The target was a 4Fe-4S ferredoxin-type domain-containing protein from Alphaproteobacteria.

Target sequence: MTSPPCPESVAADRSVSMADVDPNKTAPNYAMLQQAATAHGLDIYGGFHPTATQRRDMVEIPTSQTAPNPALQQPAGSGTGTDACTGAHSGAYPGMDTSGGTLILLGTGASYWAQFTASAEYLDTAPNPVDRWSSRVIGDLAYRLGATPYYPFTGPPYAPFVAWALASGRSFTSPSQMLVHDHYGMMISYRGALYFAYDIDLPTPPLAQAPCLSCADQPCLTTCPAEALENGGPYKLAACHDHLDTTAGTSCLSYGCRARCACPLSTGANRTPAQSAHHMRYFHIK

Starting minibinder sequence: MEEEVRRFLEDPRGRRFLRRFLRENLRQDDFDDNDYFEKVLKQVAKILLHLLERFAEERRRRGLEGNLERFIRHYRPAFVYQVLSYLFYKDFG

A model of the two together, with the target as the first chain:
């Protein structure tokens, strides 16, 4: 089935062919994506093949930060934003299965803190340094890899990272309602995603079911000093923030959420106190 | 559309509707905190503007104009999902 030509194809038809796909470049596989992510301070938190409904909803989600960035903002007809003509969400390379697409979720990896604190976004002291870092790094990856980037902080419409995390089979709902990842535990930070308009083989998720089903102690429910987390209950954010305003809250501000840290799987994140404190200061901004 | 959203969010009836609606549909219970609720309302305004633009033709056909409470209930999954996605990033990400 041929897609309708781009609006300008009536005057200068440019049909897609195997010659338009660089024969010396292969579409990325999962190993190449993992290698690229880890080289840039990120890690793959999971992936899945979106449904047709999910793909339709994704068309409306912003794929770039709206703040001025000359590298990300381009004059009409000169940027990576030629979506109407590229078929990035409706088509793919010839010979690829175009029925599913692949969404790769990215979060902070082992070298994130070292790379982020050396970045211009951290050093320039301008607002929203993590979001600006994420936009640059993930935007560059998307460009180089031929993917469409998505971010949790751009919207509305906001990208549904909770639903995507669950769909990947790598994150699960915990008794405290917070997500738990099979490797990072509760110390997760999703930074963005890469959408490929074709299927990429994904590894089987490490866990067939939520790790919390076999967690005897459920420390995420008993270790919050503000008692903000209860089994099946709502997260009491005001109680948490009130606690963080007191001297007793210094431990959370300096070393991270005690409930998240108490999860046995959270050791996989291996966060330094400095990284944890940075996340907590962002969370506690009034 | 912006004026309609502004009037709804400034009207005590509209604010009372949203506080109850969000409490019932989300896993967060702190909408009684006025400072937190005001922060959420800033994003609700943006979300409503987006949904009103996205569904403008259908809204007209279904007679949902002039009543944002009915609009929100009719598009409940889309509205709740957008608020949840924002809160996940703000509070958990």
């Amino acid at each position: 089935m041929t897609s309708p030509p781009c609006p300008e194809s009536v005057a200068a038809d440019r049909s897609v062919s195997m010659a338009d796909v660089d024969p010396n470049k292969t579409a990325p596989n999962y190993a190449m994506l993992q290698q690229a992510a880890t080289a840039h301070g990120l890690d793959i938190y999971g992936g899945f093949h979106p449904t047709a409904t999910q793909r339709r909803d994704m068309v409306e989600i912003p794929t770039s930060q709206t703040a001025p960035n000359p590298a990300l903002q381009q004059p009409a007809g000169s940027g990576t934003g030629t979506d109407a003509c590229t078929g990035a969400h409706s088509g793919a390379y010839p010979g690829m299965d175009t029925s599913g697409g692949t969404l790769i979720l990215l979060g902070t990896g082992a070298s994130y803190w070292a790379q982020f604190t050396a970045s211009a976004e951290y050093l320039d002291t301008a607002p929203n340094p993590v979001d600006r870092w994420s936009s640059r790094v993930i935007g560059d990856l998307a460009y180089r890899l031929g993917a469409t980037p998505y971010y949790p902080f751009t919207g509305p419409p906001y990208a549904p990272f909770v639903a995507w995390a669950l769909a990947s089979g790598r994150s699960f709902t915990s008794p405290s309602q917070m997500l738990v990842h099979d490797h990072y535990g509760m110390m997760i930070s999703y930074r963005g995603a890469l959408y490929f308009a074709y299927d990429i083989d994904l590894p089987t998720p490490p866990l067939a079911q939520a790790p919390c089903l076999s967690c005897a102690d459920q420390p995420c429910l008993t270790t919050c000093p503000a008692e903000a987390l209860e089994n099946g209950g709502p997260y009491k954010l005001a109680a948490c923030h009130d606690h963080l305003d007191t001297t007793a809250g210094t431990s959370c501000l300096s070393y991270g959420c005690r409930a998240r840290c108490a999860c046995p799987l959270s050791t996989g994140a291996n966060r330094t106190p400095a990284q944890s404190a940075h996340h907590m200061r962002y969370f506690h901004i009034k | 559309m912006e004026e309609e959203v502004r009037r709804f969010l400034e009207d005590p009836r509209g604010r009372r509707f949203l506080r109850r609606f969000l409490r019932e549909n989300l896993r967060q219970d702190d909408f009684d905190d006025n400072d937190y609720f005001e922060k959420v309302l800033k994003q609700v305004a943006k979300i409503l503007l987006h949904l009103l633009e996205r569904f403008a033709e259908e809204r007209r056909r279904r007679g949902l104009e002039g009543n944002l409470e009915r609009f929100i209930r009719h598009y409940r999954p889309a509205f709740v999902y957008q608020v949840l996605s924002y809160l996940f990033y703000k509070d958990f990400g």

All structures and binding effects were computed rather than measured.

With the starting design as the baseline, p.Lys39Glu/p.Gln82Tyr/p.Gly93Thr greatly lowered predicted affinity for the target. Binder Gln82 had rested against target Pro157 and hydrogen-bonded to the backbone of Tyr158, whereas binder Lys39 and Gly93 had only grazed the target. The variant could not be placed reliably. Losing the glutamine was a plausible cause, but the three mutations were not separated.

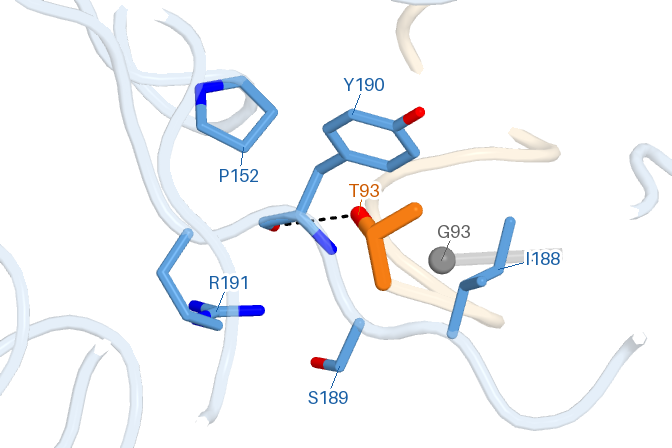
The p.Gly93Thr site, with the old residue in gray, the new one in orange and target residues, including Ser189, Tyr190 and Arg191, in blue. In every panel, a dashed line is a polar contact in that particular model; only those that persist from model to model count as bonds in the text.

The p.Gly93Asn mutation was worth a look, because it greatly improved predicted binding. The binder's terminal glycine had just brushed target Ser189 and Arg191. Asparagine packed against Ser189 and Tyr190 and hydrogen-bonded to the Tyr190 backbone, suggesting that its amide fastened the binder's tail to this target loop. This variant became the working design.

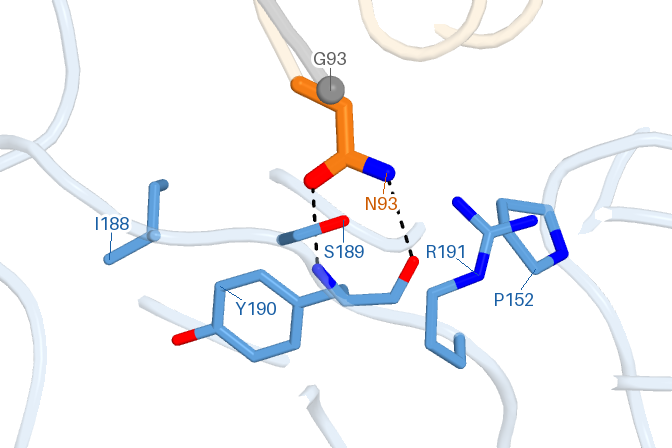
The p.Gly93Asn site beside target Ser189, Tyr190 and Arg191.

Taken as a whole, the p.Glu53Pro/p.Phe88Leu/p.Tyr89Glu variant was predicted to bind far less tightly than the working design. In binder helix 4, Phe88 had lain against target Phe161, Val162, Leu179, Ile188 and Tyr190, while its neighbor Tyr89 had met target Pro152 and Phe153 and hydrogen-bonded to Asp131. Binder Glu53 had no stable contact. No dependable pose emerged. Removing two aromatic rings, placing an acid near target Asp131 and putting proline into helix 3 could each have contributed.

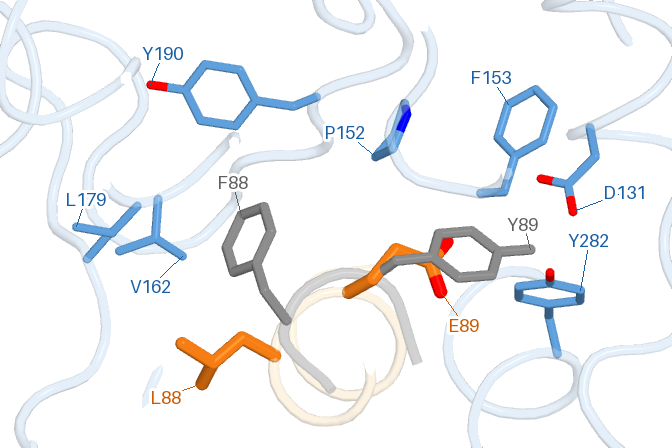
The p.Phe88Leu/p.Tyr89Glu sites with target Asp131, Pro152, Phe153, Val162 and Leu179.

When introduced into the working design, p.His50Tyr had essentially no effect on predicted binding and was set aside. In binder helix 3, histidine had touched target Pro157; tyrosine also reached Pro156 and hydrogen-bonded to Glu60. However, binder Arg54 lost its salt bridge to target Asp57, and binder Tyr89 its packing against target Asp131, so gains and losses may have canceled.

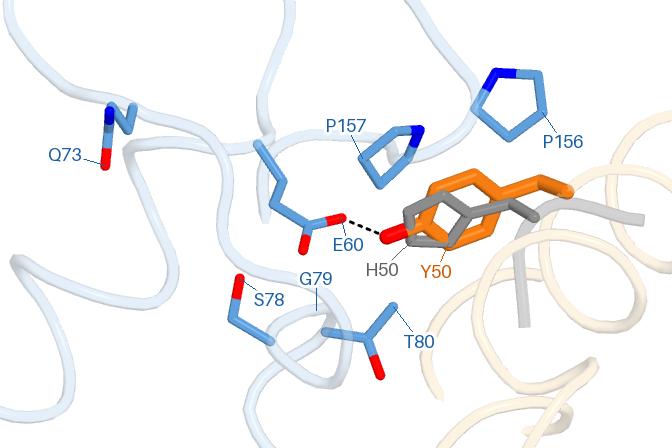
The p.His50Tyr site near target Glu60, Pro156 and Pro157.

Relative to the working design, p.Gln82Met sharply lowered modelled affinity. In binder helix 4, glutamine had contacted target Pro157 and the backbone of Tyr158. Methionine, unable to make the same hydrogen bond, lay against target Val162 instead. The binder shifted, and its Arg54 lost the salt bridge to target Asp57. The glutamine's amide probably helped hold the binder in register.

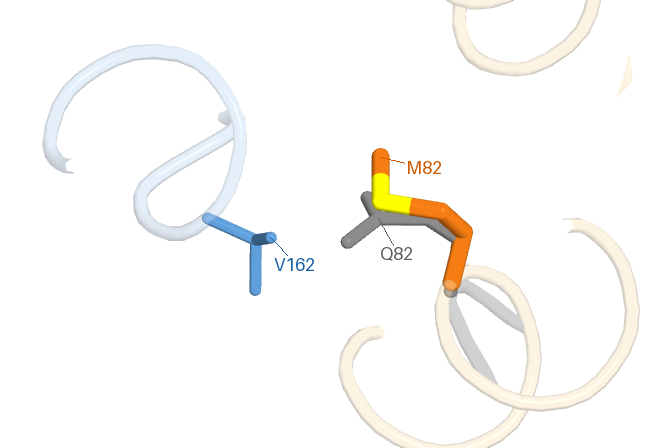
The p.Gln82Met site and target Val162, with the old binder laid onto the new pose.

The p.Arg54Met mutation merited a look, because it severely impaired predicted binding. Arg54, in binder helix 3, had paired with target Asp57, and with uncharged methionine there the binder had no reliable placement. The charge may have mattered in this design, although the p.His50Tyr variant had lost the same salt bridge at no net cost.

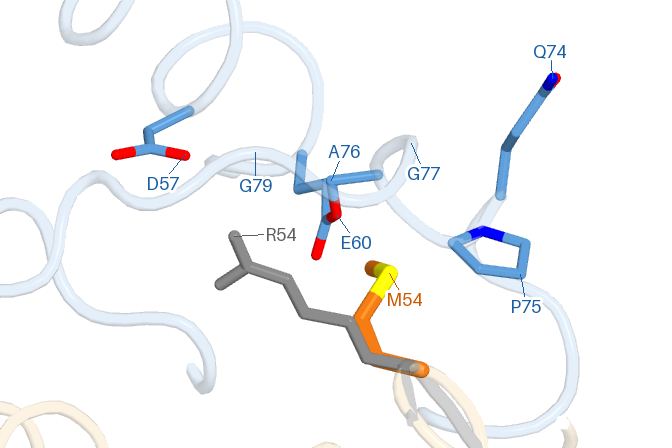
The p.Arg54Met variant laid onto the earlier design's pose, near target Asp57 and Glu60.

Taken alone, p.Tyr81Glu was expected to give tighter binding than the working design. Tyrosine at this helix 4 position had no lasting target contact in that design, whereas glutamate packed against target Pro160. Elsewhere, binder Arg27 and Asp29 gained backbone-to-backbone hydrogen bonds with target Tyr235, and binder Gln82 settled against target Tyr158. The benefit may therefore have come from better overall seating. The mutation was carried forward.

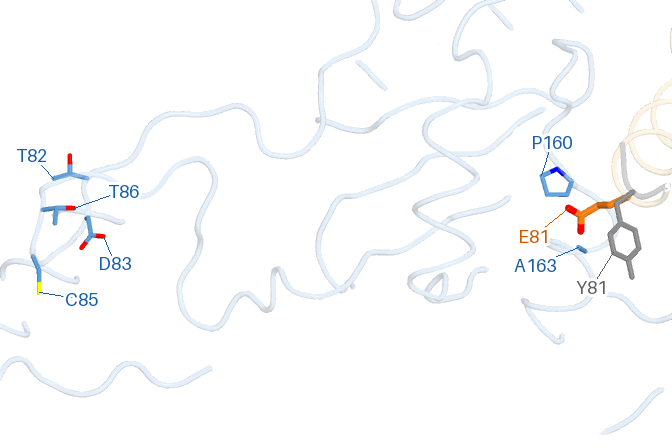
The p.Tyr81Glu site beside target Pro160 and Ala163.

When introduced into this binder, p.Asp29Phe/p.His50Tyr/p.Phe88Tyr improved predicted binding. Binder Tyr88 kept the phenylalanine's packing against target Val162 and Leu179, gave up Phe161, Ile188 and Tyr190, and added Met178 and a hydrogen bond to the Leu179 backbone, which its hydroxyl made possible. Binder Tyr50 lay on target Pro156 and Pro157, dropping the contacts that histidine had by then formed with Glu60.

Binder Phe29 only skimmed target Pro234, where aspartate had packed. The backbone bonds from binder residues 27 and 29 to target Tyr235 gave way to one from binder Gln28, which also met target Gln177. Binder Asp30 gained packing against target Pro234 but lost its bond to the Leu237 backbone. No single mutation could be credited, and all three entered the working design.

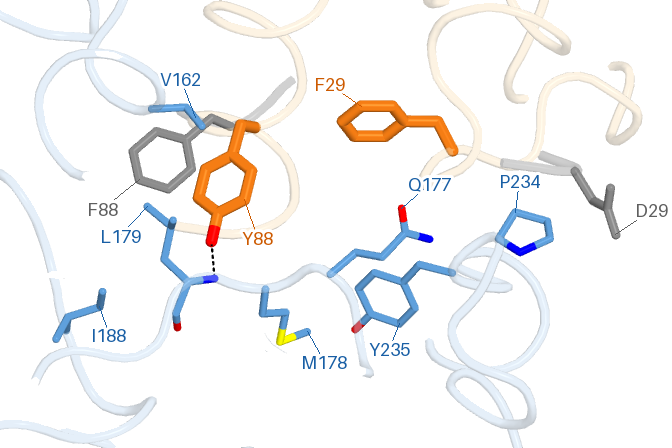
The p.Asp29Phe/p.Phe88Tyr sites with target Val162, Met178, Leu179, Pro234 and Tyr235.

Against the updated working design, p.Phe92Trp kept predicted affinity near baseline. Both aromatic residues, at the end of binder helix 4, packed against target Met178 and Tyr235 and hydrogen-bonded through their backbone to Arg260. The larger indole also reached target Gln177, but phenylalanine apparently covered the useful surface already and was retained.

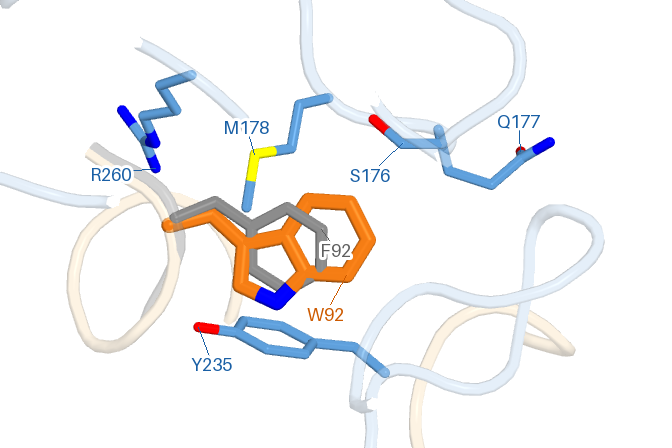
The p.Phe92Trp site among target Gln177, Met178, Tyr235 and Arg260.

The p.Arg54Leu mutation was worth noting, because it hardly moved predicted binding. By this stage binder Arg54 merely leaned on target Glu60, with no salt bridge to Asp57, and leucine made no persistent contact. The contrast with methionine may have reflected the changed background more than any difference between two nonpolar side chains. Arginine stayed.

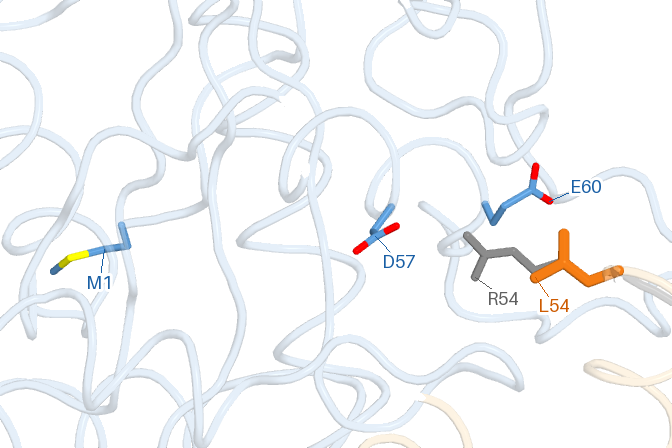
The p.Arg54Leu site near target Asp57 and Glu60.

On its own, the p.Asp91Gly variant was predicted to bind about as tightly as the working design, and it was not kept. Aspartate in binder helix 4 had packed against target Leu237, while glycine made only glancing contact with Tyr235, Leu237, Arg260 and Phe283. An acidic side chain against a leucine probably contributed little.

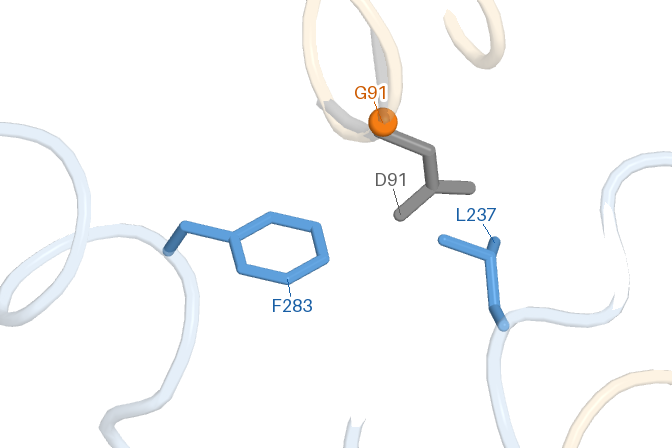
The p.Asp91Gly site beside target Leu237 and Phe283.

When placed in the working design, p.Arg27Ser had no appreciable effect on computed binding. The long arginine in this binder loop had lightly touched target Gln177, Gly233 and Pro234. Serine hydrogen-bonded to Gln177, but such a bond may do little more than replace one with water. The mutation was not adopted.

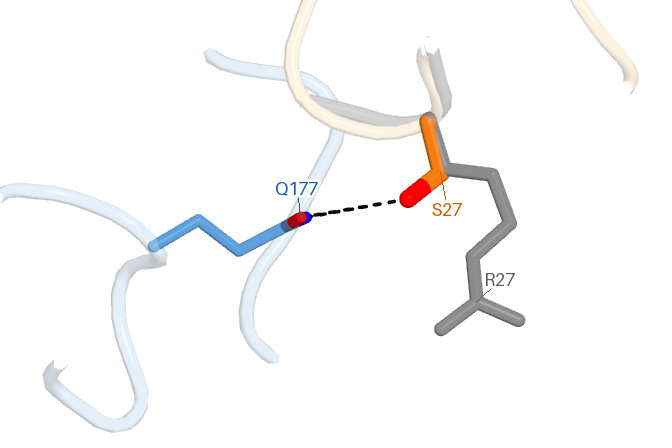
The p.Arg27Ser site with target Gln177.

With the working design as the reference, p.Asn93His left predicted affinity about level. The binder's terminal residue lost its hydrogen bond to the backbone of target Tyr190, and its own backbone bonded to target Arg260 and His279 instead. One attachment for the tail seemed to substitute for another. Asparagine remained in place.

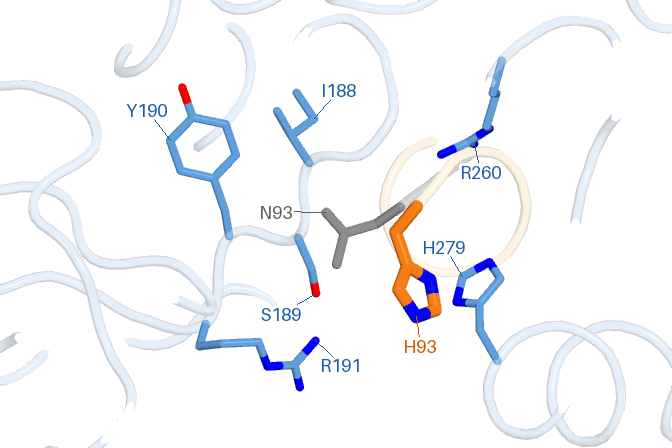
The p.Asn93His site among target Tyr190, Arg260 and His279.

The p.Tyr89Val mutation deserved a look, because it left modelled binding much the same. Binder Tyr89 had hydrogen-bonded to target Asp131 and Arg191 and packed against Asp131, Pro152 and Phe153. Valine kept only the Pro152 contact. The contacts did not explain why so much could be lost so cheaply, and the working design was unchanged.

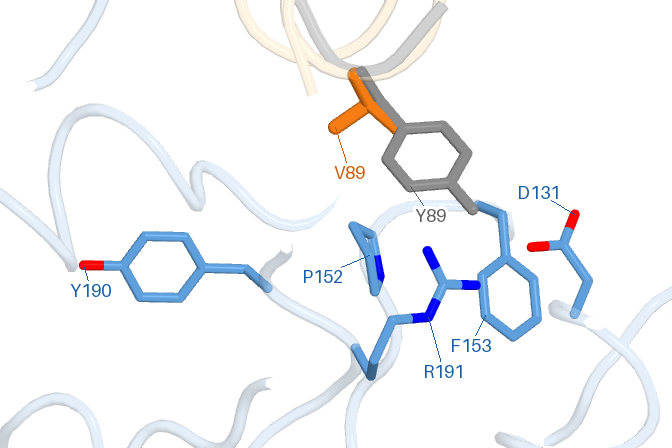
The p.Tyr89Val site with target Asp131, Pro152, Phe153 and Arg191.

Taken alone, the p.Tyr89Ile variant was expected to bind roughly as tightly as the working design. Like valine, isoleucine gave up the tyrosine's hydrogen bonds and rested only on target Pro152, while binder Asn93 gained packing against target Ser189. Nonpolar contact with the proline may have been enough at this position. Tyrosine was retained.

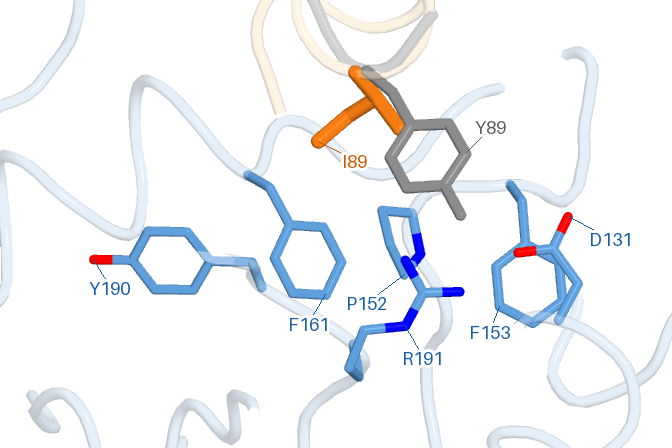
The p.Tyr89Ile site near target Asp131, Pro152, Phe153 and Arg191.

When introduced into this binder, p.Arg54Ser had little or no effect on predicted binding and was not carried forward. The small polar serine lost the arginine's packing against target Glu60 and found no stable partner. As with leucine, this suggested that the binder no longer depended on position 54.

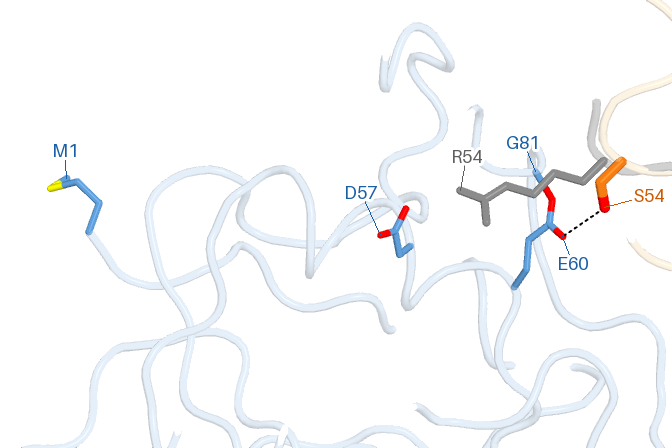
The p.Arg54Ser site near target Asp57 and Glu60.

The best design overall carried p.Asp29Phe/p.His50Tyr/p.Tyr81Glu/p.Phe88Tyr/p.Gly93Asn. It was predicted to bind far better than the starting design, with a confidently modelled interface.

Final sequence: MEEEVRRFLEDPRGRRFLRRFLRENLRQFDFDDNDYFEKVLKQVAKILLYLLERFAEERRRRGLEGNLERFIRHYRPAFVEQVLSYLYYKDFN

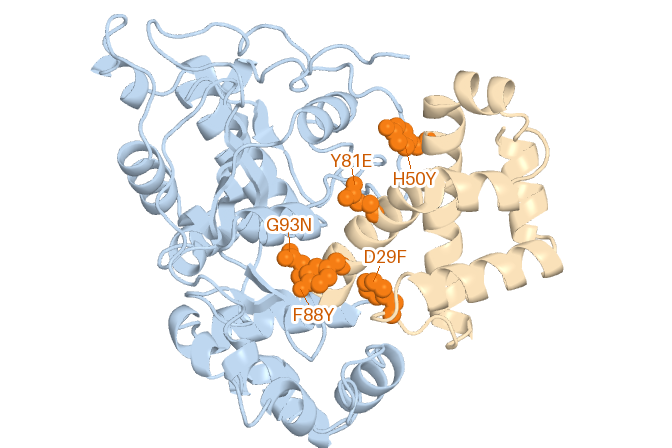
The whole final complex, with the target in pale blue, the binder in pale orange and side chains that differ from the start as orange spheres.

For this target, the predictions favored a binder that combined nonpolar packing with hydrogen bonds to the target's backbone. The clearest cases were binder Gln82, whose amide held target Tyr158, and a polar residue at binder position 93, where asparagine outperformed glycine and histidine later did about as well. Glutamate was preferred to tyrosine at binder position 81, beside target Pro160. Aromatic binder residues covered target Pro156 and Pro157 from position 50, Val162, Met178 and Leu179 from position 88, and Met178 and Tyr235 from position 92, although the two tyrosines were favored only as a set with binder Phe29.

In the final background, binder position 89 accepted tyrosine, valine or isoleucine, positions 27, 54 and 91 tolerated smaller residues, and a larger ring at 92 added nothing. The predictions argued against replacing binder Gln82 with methionine, against doing the same to Arg54 while it paired with target Asp57, and against the combinations p.Lys39Glu/p.Gln82Tyr/p.Gly93Thr and p.Glu53Pro/p.Phe88Leu/p.Tyr89Glu.